The target is an exonuclease domain-containing protein from Rhodococcus, and the sequence used here may be a single domain of it.

Target sequence: MLKLANSGGAGSTQAWAQQMLEPGIACILDCETTDLDGAIIELAIIDAATGNTLFDSLIDPGGIAIAPEAARVHGIEASDLLGAPMWPEIFPEIAEITASRITLAYNAPFDQGRIIAECHRYGLNPDRLGIAEQWQCVMARRSQTLGITDHLKLAGGHRAHSDVTAAHQILREIARHGIVLADRTLHLT

Starting design, a 64-residue minibinder: MKKISLEEAIEILKKAYEESGNKDKEVFNDLKMAYSNYYDLYKYASKEELEKKFKKFVKSFYPK

In silico complex, binder last:
């Protein structure tokens, strides 16, 4: 799959977002982890076109403790994970959902990195999710539409499903904002 | 508590990446982006704590 070229400007990024919102093209994924370098303990996926939930589960980290810093952000405690499936039990479903789609994430390098690490921990092949070209980063595209070099934080609830929902709203806003060649402007200043 | 700047943290991450024997600029840019949303979690960590954390983070990001 070819990565979309982006020469900058709201118009080309708007077209990208409109394409991602077409039926069957993309999903949006987010995970919560025990730490920056830790195990995945929650993962959600929504369909980009509809916003419908395709996957949403807590995940047993297999004995890896939740760092206090991470718990302060997402609020997930070890007791919440009792009875949750482990990564090998759920990864085949995640792989199937993402197999025919471009995978979007708000901070795609982070989510891809954690998925690759989880697969490696359990001796699993990350399949398409291990291929950088299969991911697109909503945070990077958002910065491009605003003409800024900084990256904006997601205003979600810091749980996987609320964060994919917030990223979906950003994607939809990018798709709606465009260059009106006559005189209409985006209020970016 | 003394706050480390994002630039100082990125320099520590770069040193950890270089010490791992990696030189791929694209992979390092991915690491920077992945970390950028987590700066607030560790902005009060000591440099020694960040060095240890970043060595683990680099090792885990693209394991092999």
């Amino acid at each position: 799959m070819l990565k979309l070229a982006n020469s900058g400007g709201a118009g080309s990024t708007q077209a990208w977002a409109q394409q991602m919102l077409e039926p069957g093209i993309a999903c949006i994924l987010d995970c919560e982890t025990t730490d920056l370098d830790g195990a995945i303990i929650e993962l959600a996926i929504i369909d980009a076109a509809t916003g419908n939930t395709l996957f949403d589960s807590l995940i047993d980290p297999g004995g890896i403790a939740i760092a206090p810093e991470a718990a302060r952000v997402h609020g997930i405690e070890a007791s919440d994970l009792l009875g949750a499936p482990m990564w090998p039990e759920i990864f085949p479903e995640i792989a199937e959902i993402t197999a025919s789609r471009i995978t979007l994430a708000y901070n795609a390098p982070f989510d891809q990195g954690r998925i690759i690490a989880e697969c490696h921990r359990y001796g699993l092949n990350p399949d398409r999710l291990g291929i950088a070209e299969q991911w697109q980063c909503v945070m990077a595209r958002r910065s491009q539409t605003l003409g800024i070099t900084d990256h904006l934080k997601l205003a979600g609830g810091h749980r996987a499903h609320s964060d994919v929902t917030a990223a979906h709203q950003i994607l939809r806003e990018i798709a709606r904002h465009g260059i009106v060649l006559a005189d209409r402007t985006l209020h970016l200043t | 508590m003394k706050k480390i700047s994002l630039e100082e943290a990125i320099e520590i991450l770069k040193k950890a990446y270089e010490e791992s024997g990696n030189k791929d600029k694209e992979v390092f840019n991915d690491l920077k982006m992945a970390y950028s949303n987590y700066y607030d979690l560790y902005k009060y960590a000591s440099k020694e704590e960040l060095e240890k954390k970043f060595k683990k983070f680099v090792k885990s990001f693209y394991p092999k």

The site on the target combines the nonpolar side chains of L36, P109, F110 and M139 with the acidic D35, D37 and E69 and a loop running from H151 to L154. The binder meets it mainly with its second and third helices. All structures and binding changes described here are computational predictions, not laboratory observations. Each mutant is built on the working design, meaning the best so far, and compared with it.

N37Y replaces an asparagine in the binder's second helix that only grazes target Y106, N107 and M139. Once it is introduced, the binder is predicted to bind far more tightly. The tyrosine rests against target Y106, M139 and K153, hydrogen-bonds to the backbone of L154, and bonds through its own backbone to K153. The ring probably fills space that asparagine leaves empty, though contacts also shift elsewhere. This mutant becomes the working design.

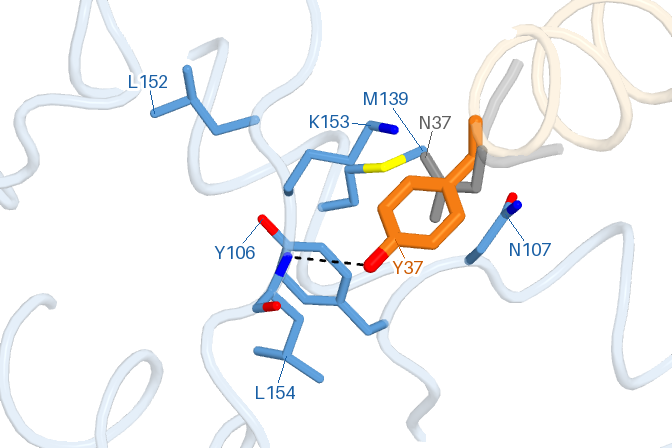
N37Y with target Y106, N107, M139, K153 and L154, showing the old side chain in gray, the new one in orange and target residues in blue. Here and below, any dashes link polar atoms that lie close in one sampled model; the text goes by what most predictions agree on, which may be fewer bonds.

K53R alters a third-helix lysine that forms a salt bridge with target D35 and lies against L36 and D37. The binder bearing it is expected to stick less well than the working design. Arginine pairs with both D35 and E69 of the target but gives up L36 and D37, suggesting that fit against this loop matters as well as charge. Lysine stays.

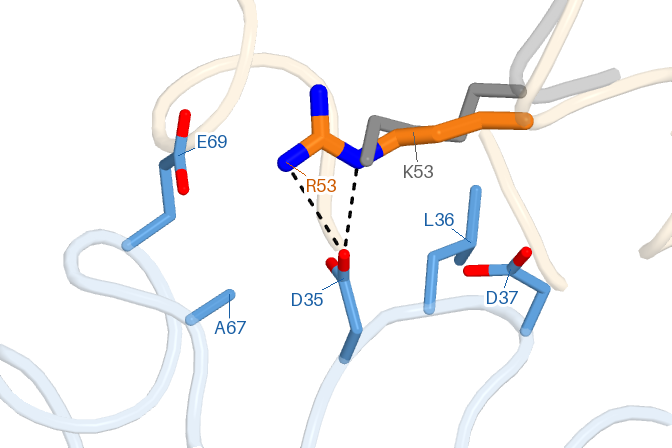
K53R beside target D35, L36, D37 and E69.

Y38L shrinks a second-helix residue that sits against target L36 and F110. Under this change, predicted affinity goes down sharply, and tyrosine is retained. The mutant cannot be placed reliably on the target, so its contacts are unknown. Leucine is hydrophobic, but it may cover these two residues less fully than an aromatic ring does.

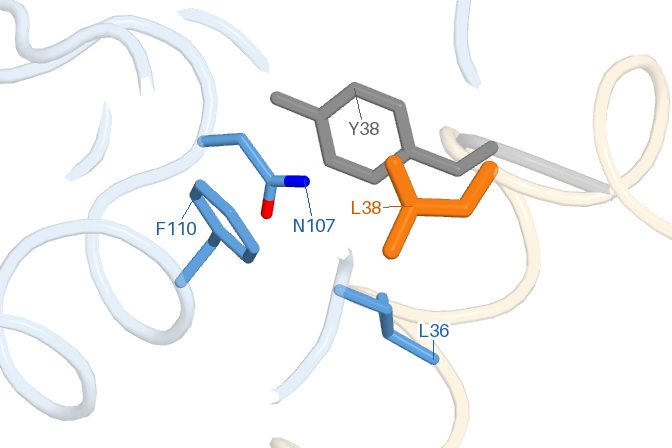
Y38L laid onto the working design's pose, with target L36, N107 and F110.

A34Q lengthens a second-helix alanine that touches target P109 and F110 and makes a backbone hydrogen bond to N107. Once glutamine is in place, the modelled binding becomes much weaker. The new residue still meets target P109 and F110, but the hydrogen bond disappears, and binder M33 loses target C137. A longer side chain probably keeps the helix from settling as closely, and the change is dropped.

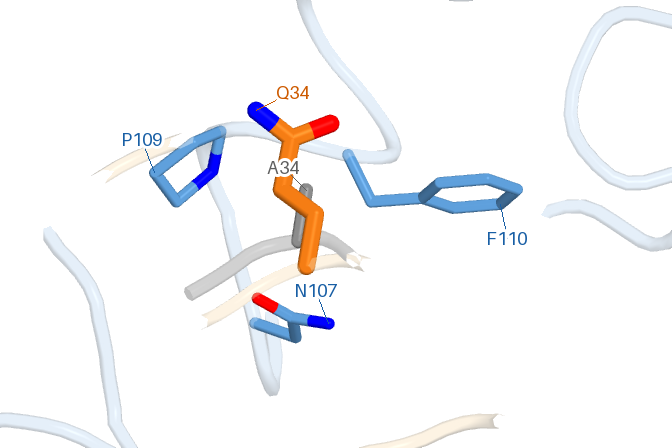
A34Q next to target N107, P109 and F110.

A34G/L41P removes that alanine's methyl group and replaces a leucine, further along the same helix, that contacts target V73. The binder bearing both is predicted to stick far worse than the working design, and it has no dependable bound arrangement. Glycine and proline both tend to destabilize helices, so either could be responsible. Neither is kept.

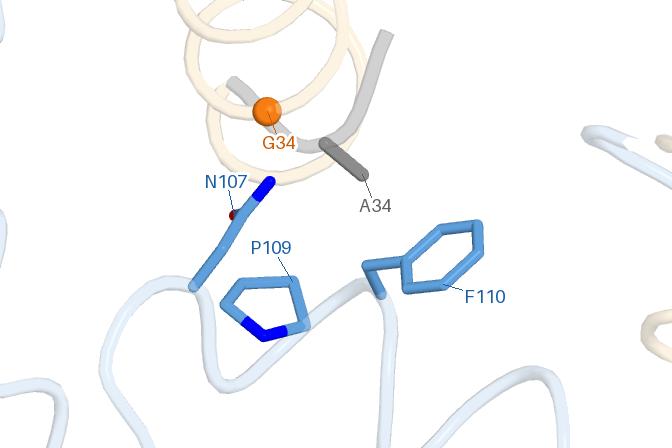
A34G superimposed on the working design's pose, with target N107, P109 and F110.

D30F puts an aromatic ring in place of a second-helix aspartate that leans on target P109. Under D30F, computed affinity falls steeply, so the working design stands. No trustworthy complex emerges to explain the loss, though the position may be unsuited to a bulky ring.

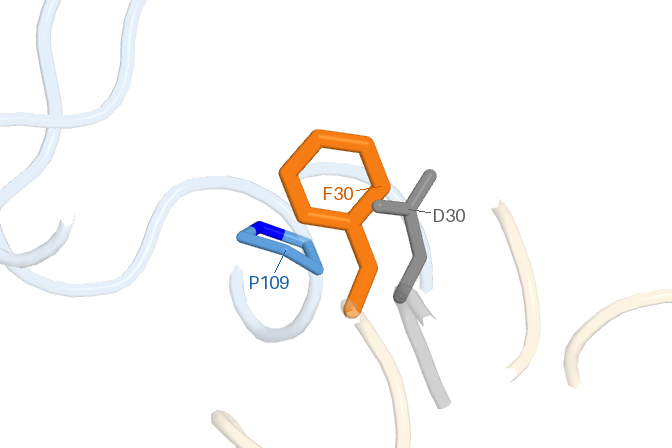
D30F alongside target P109.

Y42F/P63K changes two separate parts of the binder. Y42, in the second helix, hydrogen-bonds to target D35 and the backbone of L36 while touching L36 and E69, and P63, in the tail, just brushes target I116. Once the pair is introduced, the design becomes a far weaker binder in the prediction, and both changes are discarded. Its placement is uncertain. Losing the tyrosine hydroxyl is a plausible cause, but its effect cannot be separated from that of replacing the proline.

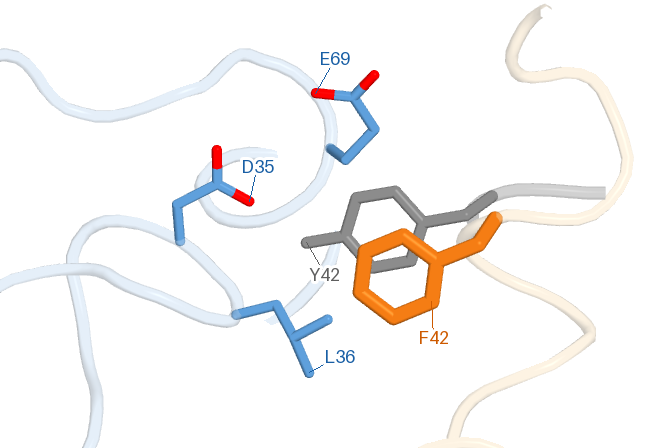
Y42F laid onto the working design's pose, with target D35, L36 and E69.

F61Y adds a hydroxyl to a third-helix ring that rests on target P109. The binder bearing it is predicted to hold the target less well than the working design. Tyrosine keeps target P109, hydrogen-bonds to its backbone and reaches G113, while binder M33 loses target C137. These contacts do not clearly explain the decline, although burying a hydroxyl may cost more than the bond repays. Phenylalanine remains.

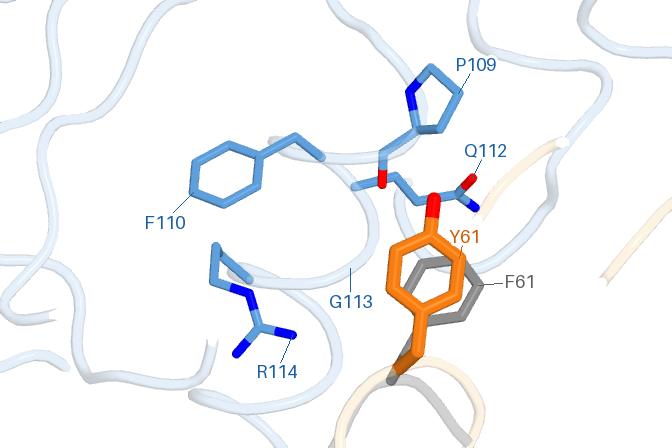
F61Y among target P109, F110, G113 and R114.

K53E reverses the charge of the binder lysine that pairs with target D35 and touches L36 and D37. Under this change, expected affinity drops a long way, and it is not adopted. There is no reliable structure to inspect, but repulsion between the glutamate and target D35 and D37 is a likely reason.

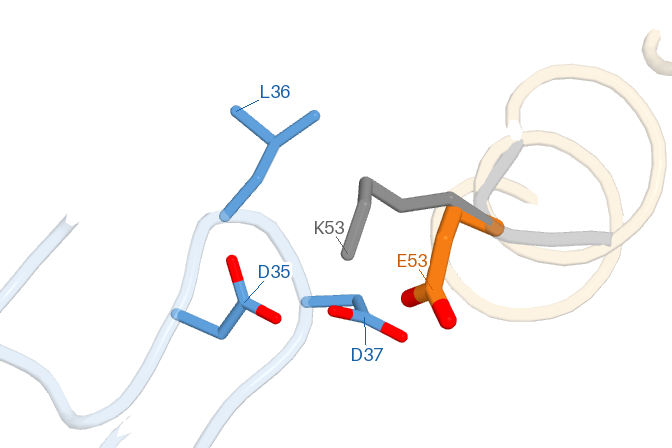
K53E overlaid on the working design's pose, with target D35, L36 and D37.

Y38Q/K53E combines that reversal with a polar replacement for the binder tyrosine covering target L36 and F110. Once both are introduced, the binder is modelled as far weaker, with no well-defined position on the target. Lost nonpolar contact may compound the charge repulsion, but K53E is already very costly alone, so the share due to Y38Q is unknown. The working design is unchanged.

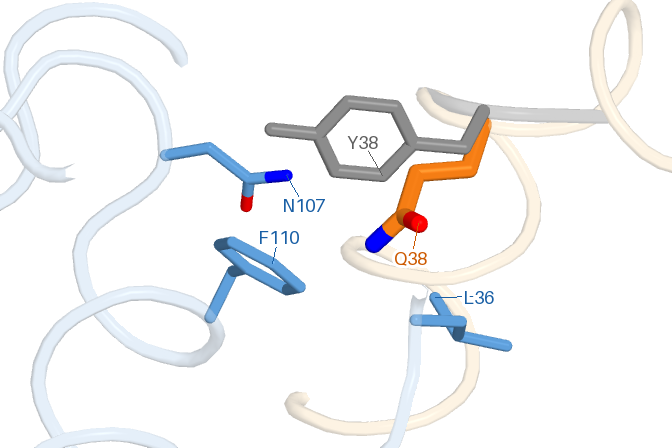
Y38Q laid onto the working design's pose, with target L36, N107 and F110.

A45F enlarges an alanine in the loop between the binder's second and third helices, where it has no consistent contact with the target. The binder bearing it is predicted to stick better than the working design. The ring lies against target E69, while binder M33 loses target C137. The gain probably comes from covering the nonpolar stem of the glutamate, which extends the interface. A45F is carried forward with N37Y.

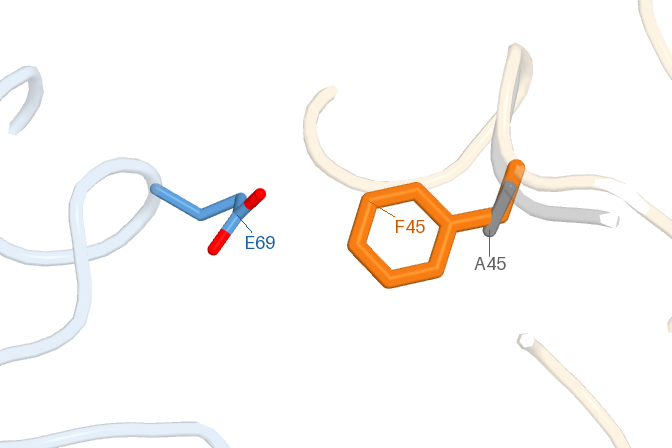
A45F beside target E69.

F57I/K64S replaces a third-helix ring lying on target L36 and D37, along with the terminal lysine, which skims target H120. Under these changes, predicted affinity holds about steady. Isoleucine keeps both of the ring's partners, and serine makes no lasting contact. Binder Y35 gains contacts with target L36 and F110, while binder Y42 loses its hydrogen bonds and its contact with target E69. These shifts may offset each other, and the pair is not taken up.

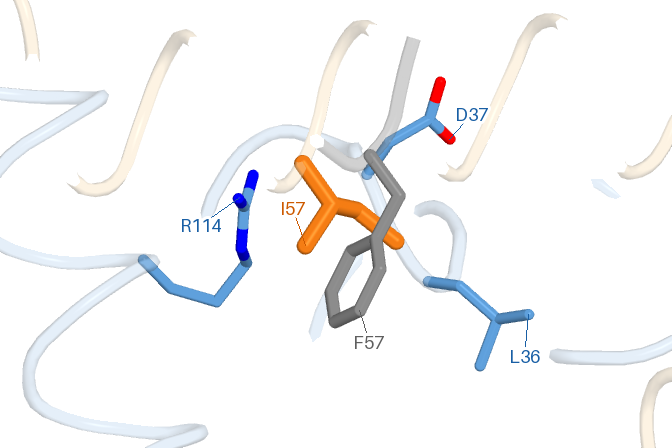
F57I with target L36, D37 and R114.

D30H/Y35I changes two second-helix residues: D30, now touching target M1 and P109, and Y35, which scarcely reaches target L36. Once they are introduced, the binder is expected to be much weaker. Histidine keeps target P109, and isoleucine remains marginal to L36. Binder K56 gains a salt bridge with target D37, but binder A34 loses target N107 and P109, and binder Y37 loses its backbone bond to target K153. Either change may unseat the helix, and neither is retained.

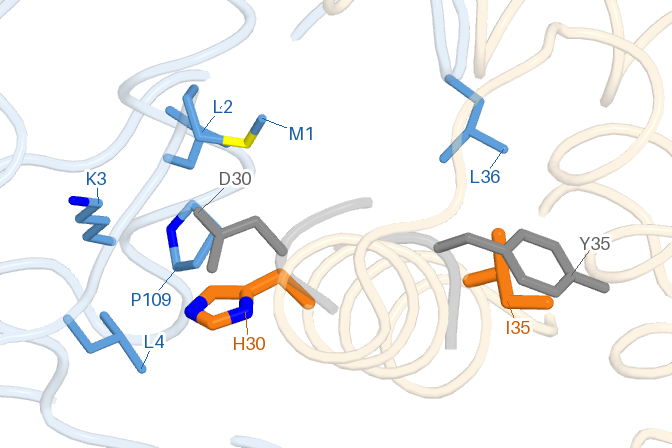
D30H/Y35I with target M1, L36 and P109.

D30N/F54L turns the same aspartate into a neutral amide and trims a third-helix ring that contacts target L36. The binder bearing this pair is computed to stick better than the working design. Asparagine stays on target P109 but leaves M1, and leucine only grazes L36. Binder Y35 now settles against target L36, while binder Y37 loses its backbone bond to target K153. Removing a charge without adding bulk may help, as may the repacking around target L36, but neither change is tested alone. Both enter the working design.

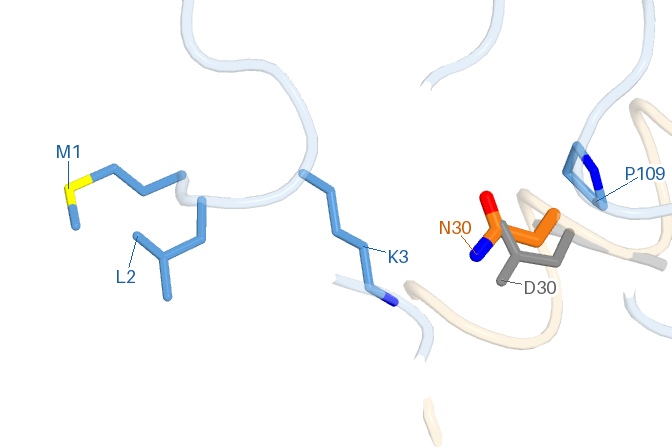
D30N near target M1, L2, K3 and P109.

Y38L/K64T replaces the binder tyrosine on target L36 and F110 and the terminal lysine, whose backbone now hydrogen-bonds to target H120. Under this pair, predicted affinity goes down. Leucine here keeps both partners, threonine makes only glancing contact with target H120, and binder Y37 regains its backbone bond to target K153. Given the result for Y38L alone, reduced coverage by leucine is a likely contributor, though the lost tail bond may also count. The pair is set aside.

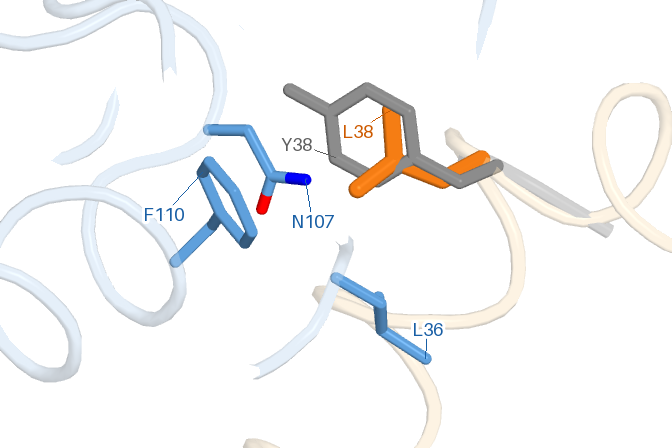
Y38L with target L36, N107 and F110.

The best design overall is D30N/N37Y/A45F/F54L. It is predicted to bind far better than the starting design, and its interface is modelled with confidence.

Final sequence: MKKISLEEAIEILKKAYEESGNKDKEVFNNLKMAYSYYYDLYKYFSKEELEKKLKKFVKSFYPK

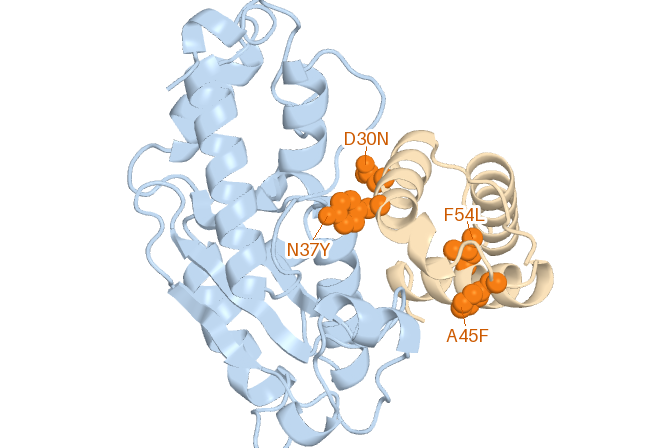
The whole final complex, with the target in pale blue, the binder in pale orange and the side chains of D30N/N37Y/A45F/F54L as orange spheres.

For this target, the predictions favor a closely seated second helix with aromatic side chains along its contact face. Binder position 34 suits a small alanine against target P109 and F110, next to binder M33, which covers target P109, C137, M139 and H151 but is never varied. Tyrosine is preferred at binder position 37, reaching target Y106, M139, K153 and L154, and at position 38, over target L36 and F110. Phenylalanine at binder position 45 extends the contact surface at target E69.

At the target's D35 and D37, the predictions favor lysine at binder position 53 over arginine, and strongly over glutamate. Binder Y42 supplies hydrogen bonds to the same loop, although its value is not isolated. Binder position 61 does better with phenylalanine than tyrosine against target P109, and binder N30 and L54 are supported only as a pair. The predictions argue against an acid at binder position 53, a long side chain at 34, a bulky ring at 30, loss of the ring at 38, and glycine and proline together in the second helix. They also show that an added hydrogen bond or salt bridge need not improve a design when existing contacts are lost along with it.